Student: Which surface of the target does this binder cover?

Tutor: The target is a DUF2267 domain-containing protein from Myxococcaceae. The binder, a 93-residue minibinder, lays its third and fourth helices across a patch of helices and loops, where hydrophobic side chains sit beside acidic ones. Every structure and binding verdict here comes from computation, not experiment.

Student: Here is the target sequence: MAQAHENETEKQERHERRHDAHVRATYAAFIRHLCELSALPPALAECAAVSVLGALERRLMPDGARNLESQLPRLLVAFLPPAEERPPRPRRFGREALVESVAEDLQMPVDRAELVVRSVLRAFQDQISEGEADKVASNLPADLQALWRLTQ

And the starting design: MEKFKEIILKLIKEFFKYVRKVIPSFDPDDPSDEAEELARKIADKDPEEALEAMSRFFKKIIKRYSGTEEERERLIIAAFRYRFEAVKALRAQ

Co-folded model of the target and the binder:
Amino acid sequence: MAQAHENETEKQERHERRHDAHVRATYAAFIRHLCELSALPPALAECAAVSVLGALERRLMPDGARNLESQLPRLLVAFLPPAEERPPRPRRFGREALVESVAEDLQMPVDRAELVVRSVLRAFQDQISEGEADKVASNLPADLQALWRLTQ
Amino acid sequence: MEKFKEIILKLIKEFFKYVRKVIPSFDPDDPSDEAEELARKIADKDPEEALEAMSRFFKKIIKRYSGTEEERERLIIAAFRYRFEAVKALRAQ
Repeated sequence: MAQAHENETEKQERHERRHDAHVRATYAAFIRHLCELSALPPALAECAAVSVLGALERRLMPDGARNLESQLPRLLVAFLPPAEERPPRPRRFGREALVESVAEDLQMPVDRAELVVRSVLRAFQDQISEGEADKVASNLPADLQALWRLTQ
Repeated sequence: MEKFKEIILKLIKEFFKYVRKVIPSFDPDDPSDEAEELARKIADKDPEEALEAMSRFFKKIIKRYSGTEEERERLIIAAFRYRFEAVKALRAQ
């Protein structure tokens, strides 16, 4: 007998383990890359990524946020509330408010927080296609567009 | 959803227990009064508003903490981790 045949349940469990391993590996690589860009330790880099993504998505229309999330690591997106729990209308704010939000979250000076934000935005863009990066930019007000493009 | 608010309060209790273990100089008495206030604030709130209240609660604690930079970093990381547990519980609903 050349090979043993798995039942349906065993096949499903193996697929789930492979998927879970891939998801964890993708997230680990993203965090490692962000650490390199930001010079932050891994746990704080994770906090920074969550802080920036959360702030950015409060500015984006729901469709724009979903498009961005579809190309980011699932374990990062999991830090955010589900779409149905979010306000239906984006909050209006610009670059300064976004950076100040991150500075407060990470308890660091605003000028250092801006460097961290740029690193996180760079890491996001390294994860997504050029076309999707342009779509995200088109959903942002001009000052945030400028911040997004400066990280390229 | 009533269970989600109970989960938030449980997670805050676990947060204080953890922080006292890893930051021995942490003083829980001030946070206790604010934890009781948080419980009242989230009683009538939807899950998103309750998470925002939890986030503001943690930010207040972190902002008031006057220990070392390393201890403050531990506090920030803990706050993110326990908030993340609340989000996971919400997604499981």

Against that starting reference, is the design with binder swaps Pro47Ala and Ile76Val a stronger or weaker binder?

Tutor: Stronger, by prediction, so it becomes the reference. Position 47, in helix 3, only grazes target Glu85 either way. In helix 4, the smaller Val76 keeps isoleucine's packing against target Leu106 and Gln107. Binder Phe80 now reaches target Leu106, and binder Lys59 rests on target Glu104 and Asp105. The helices may settle closer, but neither swap can be credited alone.

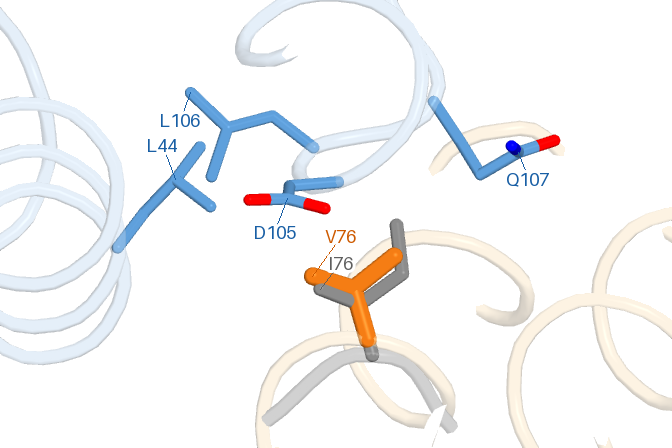
Ile76Val near target Leu106 and Gln107, with the old side chain gray, the new one orange and target residues blue. Each close-up shows one of several predicted models, with close polar atoms joined by dashes; only those that persist from model to model count as bonds in the text.

Student: Does Glu48Ser improve binding, or is it a liability?

Tutor: It improves predicted binding and is carried forward. The helix 3 glutamate lies against target Glu85, Arg86 and Pro87, with a backbone hydrogen bond to Glu85. Serine keeps only a hydrogen bond to that residue's backbone. Removing a negative charge beside an acidic residue may outweigh the lost packing.

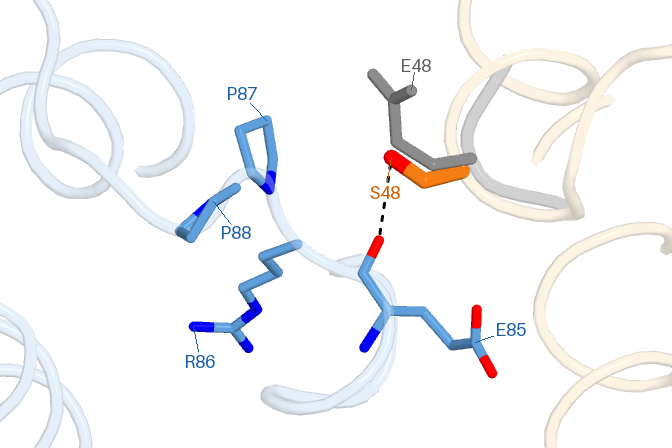
Glu48Ser beside target Glu85, Arg86 and Pro87.

Student: Do Ser48Phe, Val87Tyr and Arg91Lys give better affinity than the reference has?

Tutor: No, far poorer predicted affinity. Phe48 trades serine's hydrogen bond for packing on target Pro81. Tyr87 presses on target Phe79, Leu80 and Pro81, which valine only brushes, and bonds to Leu80's backbone. But Lys91 loses arginine's bond to that backbone and its contact with target Pro82, and binder Leu51, Phe80 and Leu90 each lose a contact. The rings may crowd the interface, or lysine may be unable to replace arginine.

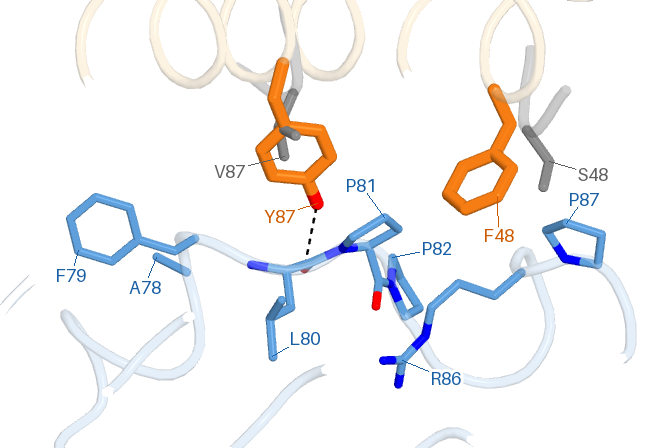
Val87Tyr and Ser48Phe around target Phe79, Leu80 and Pro81.

Student: Is the design with Ser48Ala, Arg81Phe and Arg91Glu stronger or weaker?

Tutor: Much weaker in the prediction, with no reliable placement on the target. In the reference, binder Ser48 and Arg91 both bond to target backbone, while binder Arg81 just skims target Ala43. Neither alanine nor glutamate has a side chain suited to donating those bonds, which could explain the loss.

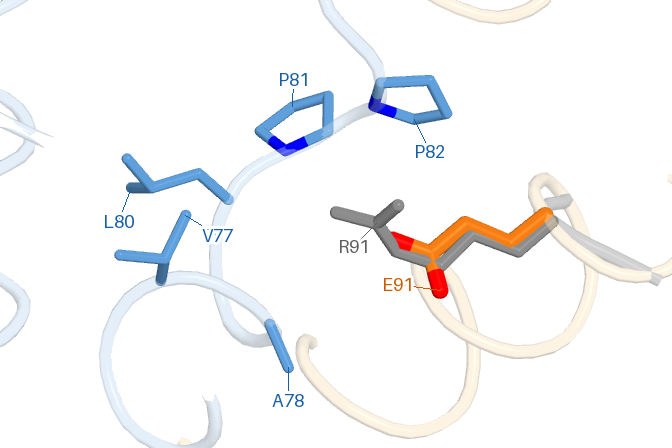
Arg91Glu laid onto the earlier design's pose, near target Ala78, Leu80 and Pro82.

Student: Do Glu69Met, Phe80Tyr and Arg91Ala help or hurt?

Tutor: They're a major predicted liability, and no convincing complex forms. Three helix 4 contacts change together: Glu69's salt bridge to target Arg112, Phe80's seat among target Cys47, Val50, Asp105 and Leu106, and Arg91's backbone bond. Any of them could be responsible.

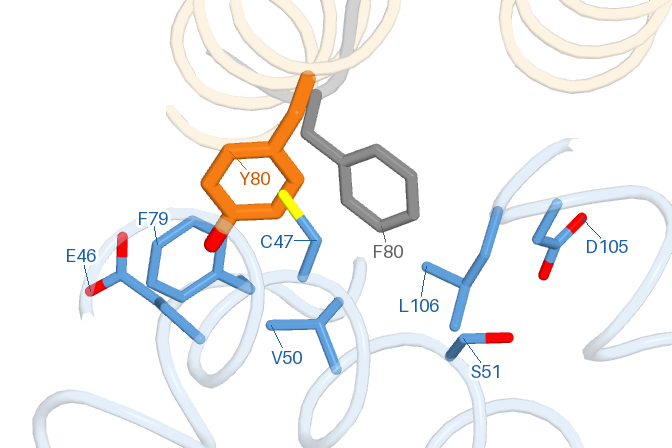
Phe80Tyr laid onto the earlier design's pose, among target Cys47, Val50 and Leu106.

Student: Does Phe80Tyr with Val87Ala give better affinity?

Tutor: No, the expected affinity is far poorer, again without a dependable binding position. Binder Val87 only lightly touches target residues 78 to 81, so suspicion falls more on tyrosine, which brings a hydroxyl into a largely hydrophobic pocket.

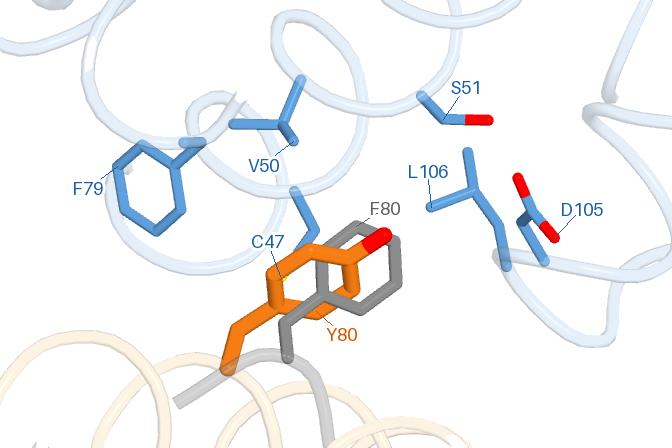
Phe80Tyr with target Cys47, Val50, Phe79 and Leu106.

Student: Is the design with Glu73Asp and Phe80Tyr stronger or weaker than the reference?

Tutor: Far weaker, as modelled, and its placement is uncertain. Binder Glu73 rests against target Leu44, and aspartate offers one carbon less for that packing. Still, tyrosine is common to three successive losses, which suggests that it fits poorly.

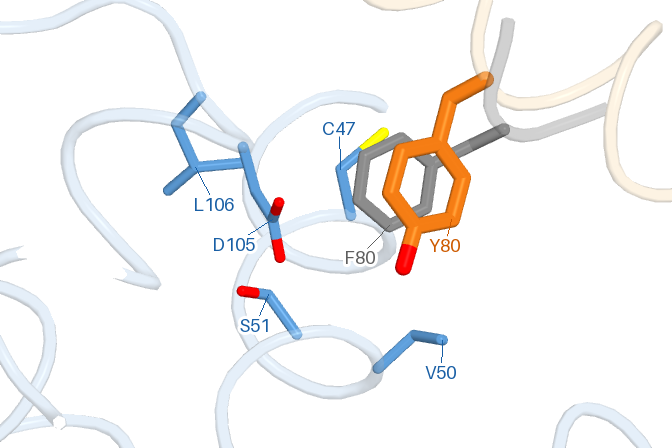
Phe80Tyr near target Cys47, Val50, Ser51 and Leu106.

Student: Do Glu52Ala and Phe84His improve binding, or are they a liability?

Tutor: Neither; they're predicted to be neutral, so the reference stays. Position 52, in helix 3, gives up only a faint touch on target Pro87. His84, in helix 4, covers target Ala78 and Phe79 as phenylalanine does, so a more polar ring seems acceptable there. Binder Lys59 and Phe80 each shed some packing without an evident net cost.

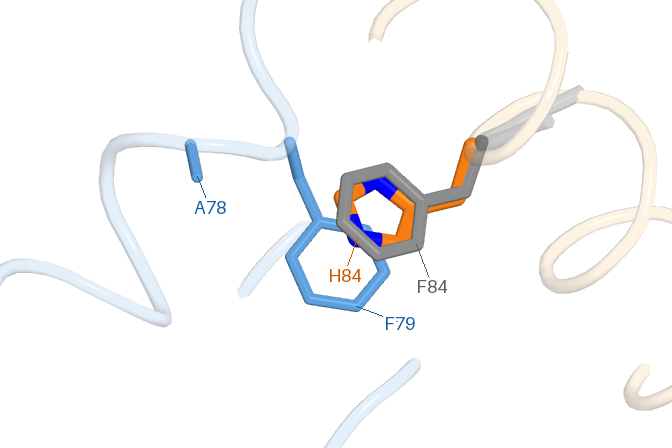
Phe84His against target Ala78 and Phe79.

Student: Do Ser48Ile and Lys59Glu give this binder better affinity?

Tutor: No, much poorer computed affinity, with no trustworthy pose. Binder Lys59, in helix 3, lies against target Glu104 and forms a salt bridge with Asp105. Glutamate would face both with a like charge, so repulsion is plausible. Isoleucine also removes Ser48's hydrogen bond, so the blame may be shared.

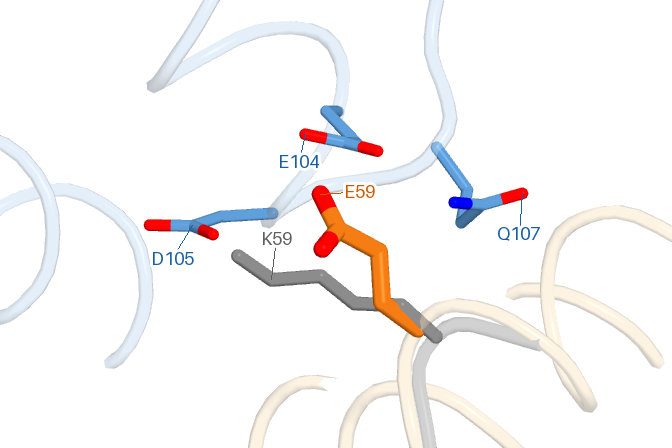
Lys59Glu laid onto the earlier design's pose, facing target Glu104, Asp105 and Gln107.

Student: Is the design with Lys5Val, Lys21Glu and Gln93Leu stronger or weaker?

Tutor: Stronger, according to the prediction, and it is the new reference. Positions 5 and 21 sit in helix 1 and position 93 at the tail, none in steady contact before or after, so any effect is presumably indirect. Binder Glu52 gains a salt bridge to the target's own Arg91, Ala47 settles on target Glu85, and Lys59 gains a backbone hydrogen bond with target Gln107 while losing its packing on Asp105. Binder Ser48's hydrogen bond disappears, so it seems dispensable.

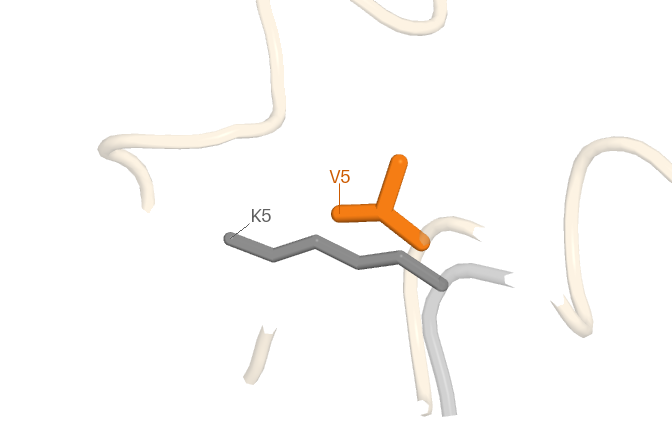
Lys5Val, with no target residue close enough to be drawn.

Student: Do Glu73Ile and Leu90His help binding or harm it?

Tutor: They're a serious liability in the model. Ile73 still lies on target Leu44, and His90 adds a hydrogen bond to target Glu85 while keeping leucine's packing there. Yet binder Ala47 leaves Glu85, and the salt bridges from binder Glu52 to target Arg91 and binder Lys59 to target Glu104 vanish. A local gain may come at the price of shifting helix 3.

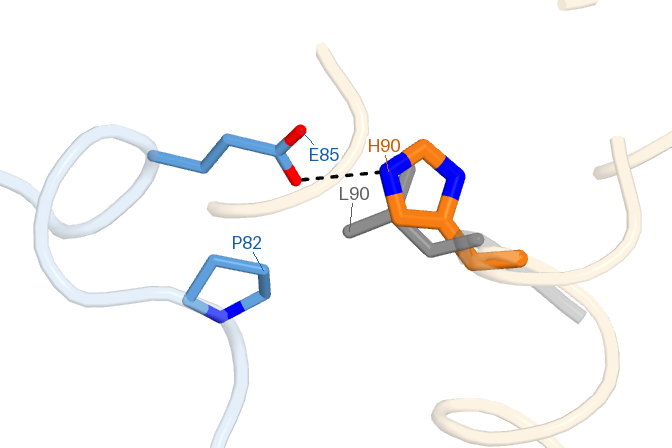
Leu90His beside target Pro82 and Glu85.

Student: Do Glu52Asp, Glu69Leu and Phe80Tyr give better affinity than the reference has?

Tutor: No, poorer predicted affinity. The shorter Asp52 hardly reaches target Arg91, and Leu69 drops the salt bridge to target Arg112. This time a pose holds with Tyr80, which keeps target Cys47 and Val50 but loses Ser51, Asp105 and Leu106. Binder Lys59 also loses its bonds to target Glu104 and Gln107. Tyrosine can apparently be accommodated, though less snugly.

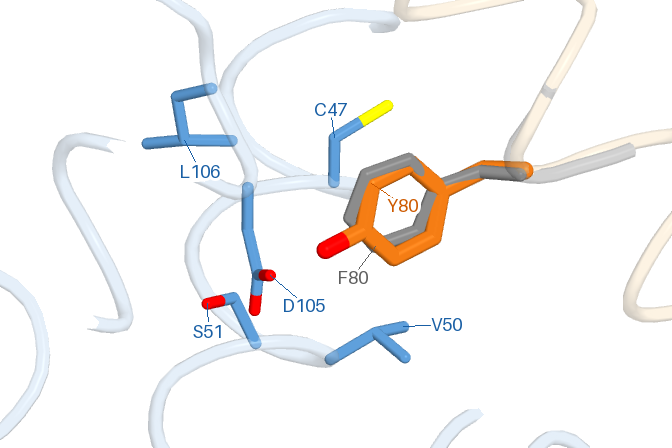
Phe80Tyr among target Cys47, Val50, Ser51, Asp105 and Leu106.

Student: Is the Ala47Tyr design a stronger or weaker binder?

Tutor: Neither, it's predicted to be about on par, and alanine stays. Both side chains lean on target Glu85, and the ring finds no new partner. This position seems to have room for bulk without rewarding it.

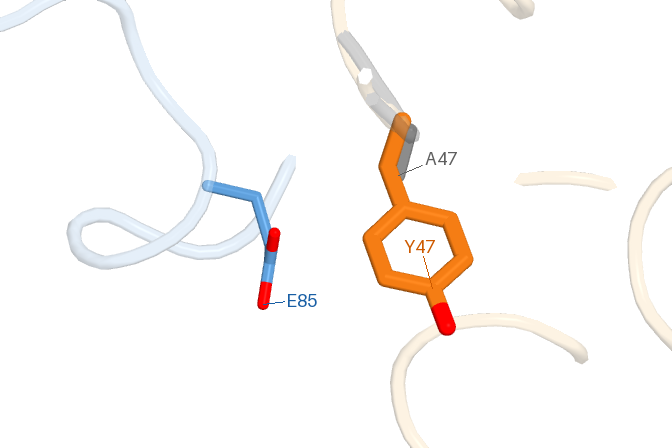
Ala47Tyr next to target Glu85.

Student: Do Lys63Leu and Arg72Lys improve binding, or are they a liability?

Tutor: They're a large predicted liability. Position 63 only grazes target Gln107 either way. Binder Arg72, in helix 4, packs against Gln107 and bonds to its backbone, whereas lysine scarcely touches it. Binder Lys59 also loses its Gln107 bond, though it regains packing on target Asp105. Arginine's reach and flat, hydrogen-bonding tip probably matter beyond its charge.

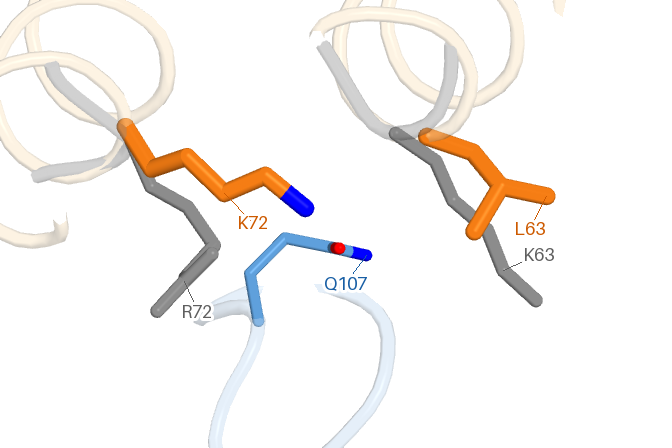
Arg72Lys and Lys63Leu near target Gln107.

Student: Does Phe80Arg give better affinity?

Tutor: No, far poorer affinity is predicted, and the binder has no credible pose. This swap stands alone, so the loss belongs to position 80. Phenylalanine nestles among target Cys47, Val50, Ser51, Asp105 and Leu106, and burying a charge there is probably too costly, even with an aspartate nearby.

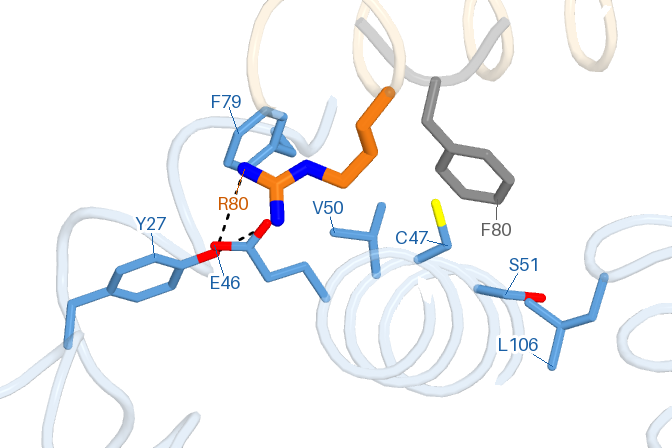
Phe80Arg among target Cys47, Val50, Phe79 and Leu106.

Student: Is the design with Glu69Val and Arg81Tyr stronger or weaker?

Tutor: Weaker, by prediction. Tyr81 replaces a faint touch on target Ala43 with packing on target Glu46 and Phe79 and a hydrogen bond to Glu46. But Val69 loses the salt bridge to target Arg112, binder Lys59 and Arg72 loosen their hold on target Gln107, and binder Val87 leaves Phe79. The gains, including Lys59 packing on target Asp105, apparently fall short.

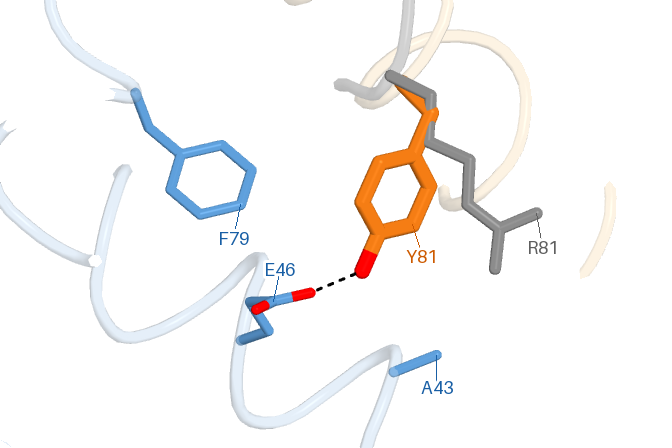
Arg81Tyr near target Ala43, Glu46 and Phe79.

Student: Which design is best overall?

Tutor: The one carrying Lys5Val, Lys21Glu, Pro47Ala, Glu48Ser, Ile76Val and Gln93Leu. It is predicted to bind far better than the start, with a confidently modelled interface.

Its sequence is: MEKFVEIILKLIKEFFKYVREVIPSFDPDDPSDEAEELARKIADKDASEALEAMSRFFKKIIKRYSGTEEERERLVIAAFRYRFEAVKALRAL

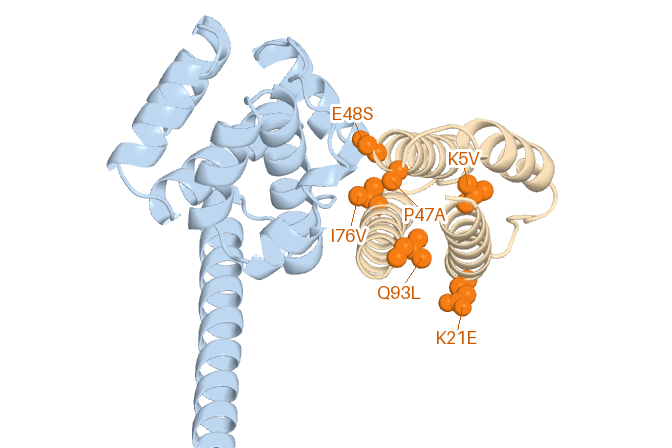
The whole final complex, with the target pale blue, the binder pale orange and side chains that differ from the start as orange spheres.

Student: So what does this target want from a binder?

Tutor: The predictions favor a hydrophobic center, with binder Phe80 against target Cys47, Val50 and Leu106, flanked by Val76, Ile77 and a ring at 84. Around it, they favor binder Arg72 bonding to the backbone of target Gln107, and binder Arg91 to that of Ala78 and Leu80. Complementary charges complete the rim: binder Lys59 with target Glu104 and Asp105, Glu52 with target Arg91, and Glu69 with target Arg112. Serine is preferred to glutamate at binder position 48, while 47 takes alanine or tyrosine.

They disfavor arginine at binder position 80 most clearly. Since the other losses come from combined swaps, the remaining cautions are less certain: avoid tyrosine at 80, bulk at 48 and 87, an acid at 59, a hydrophobic residue at 69, and replacing the arginines at 72 and 91, even with lysine.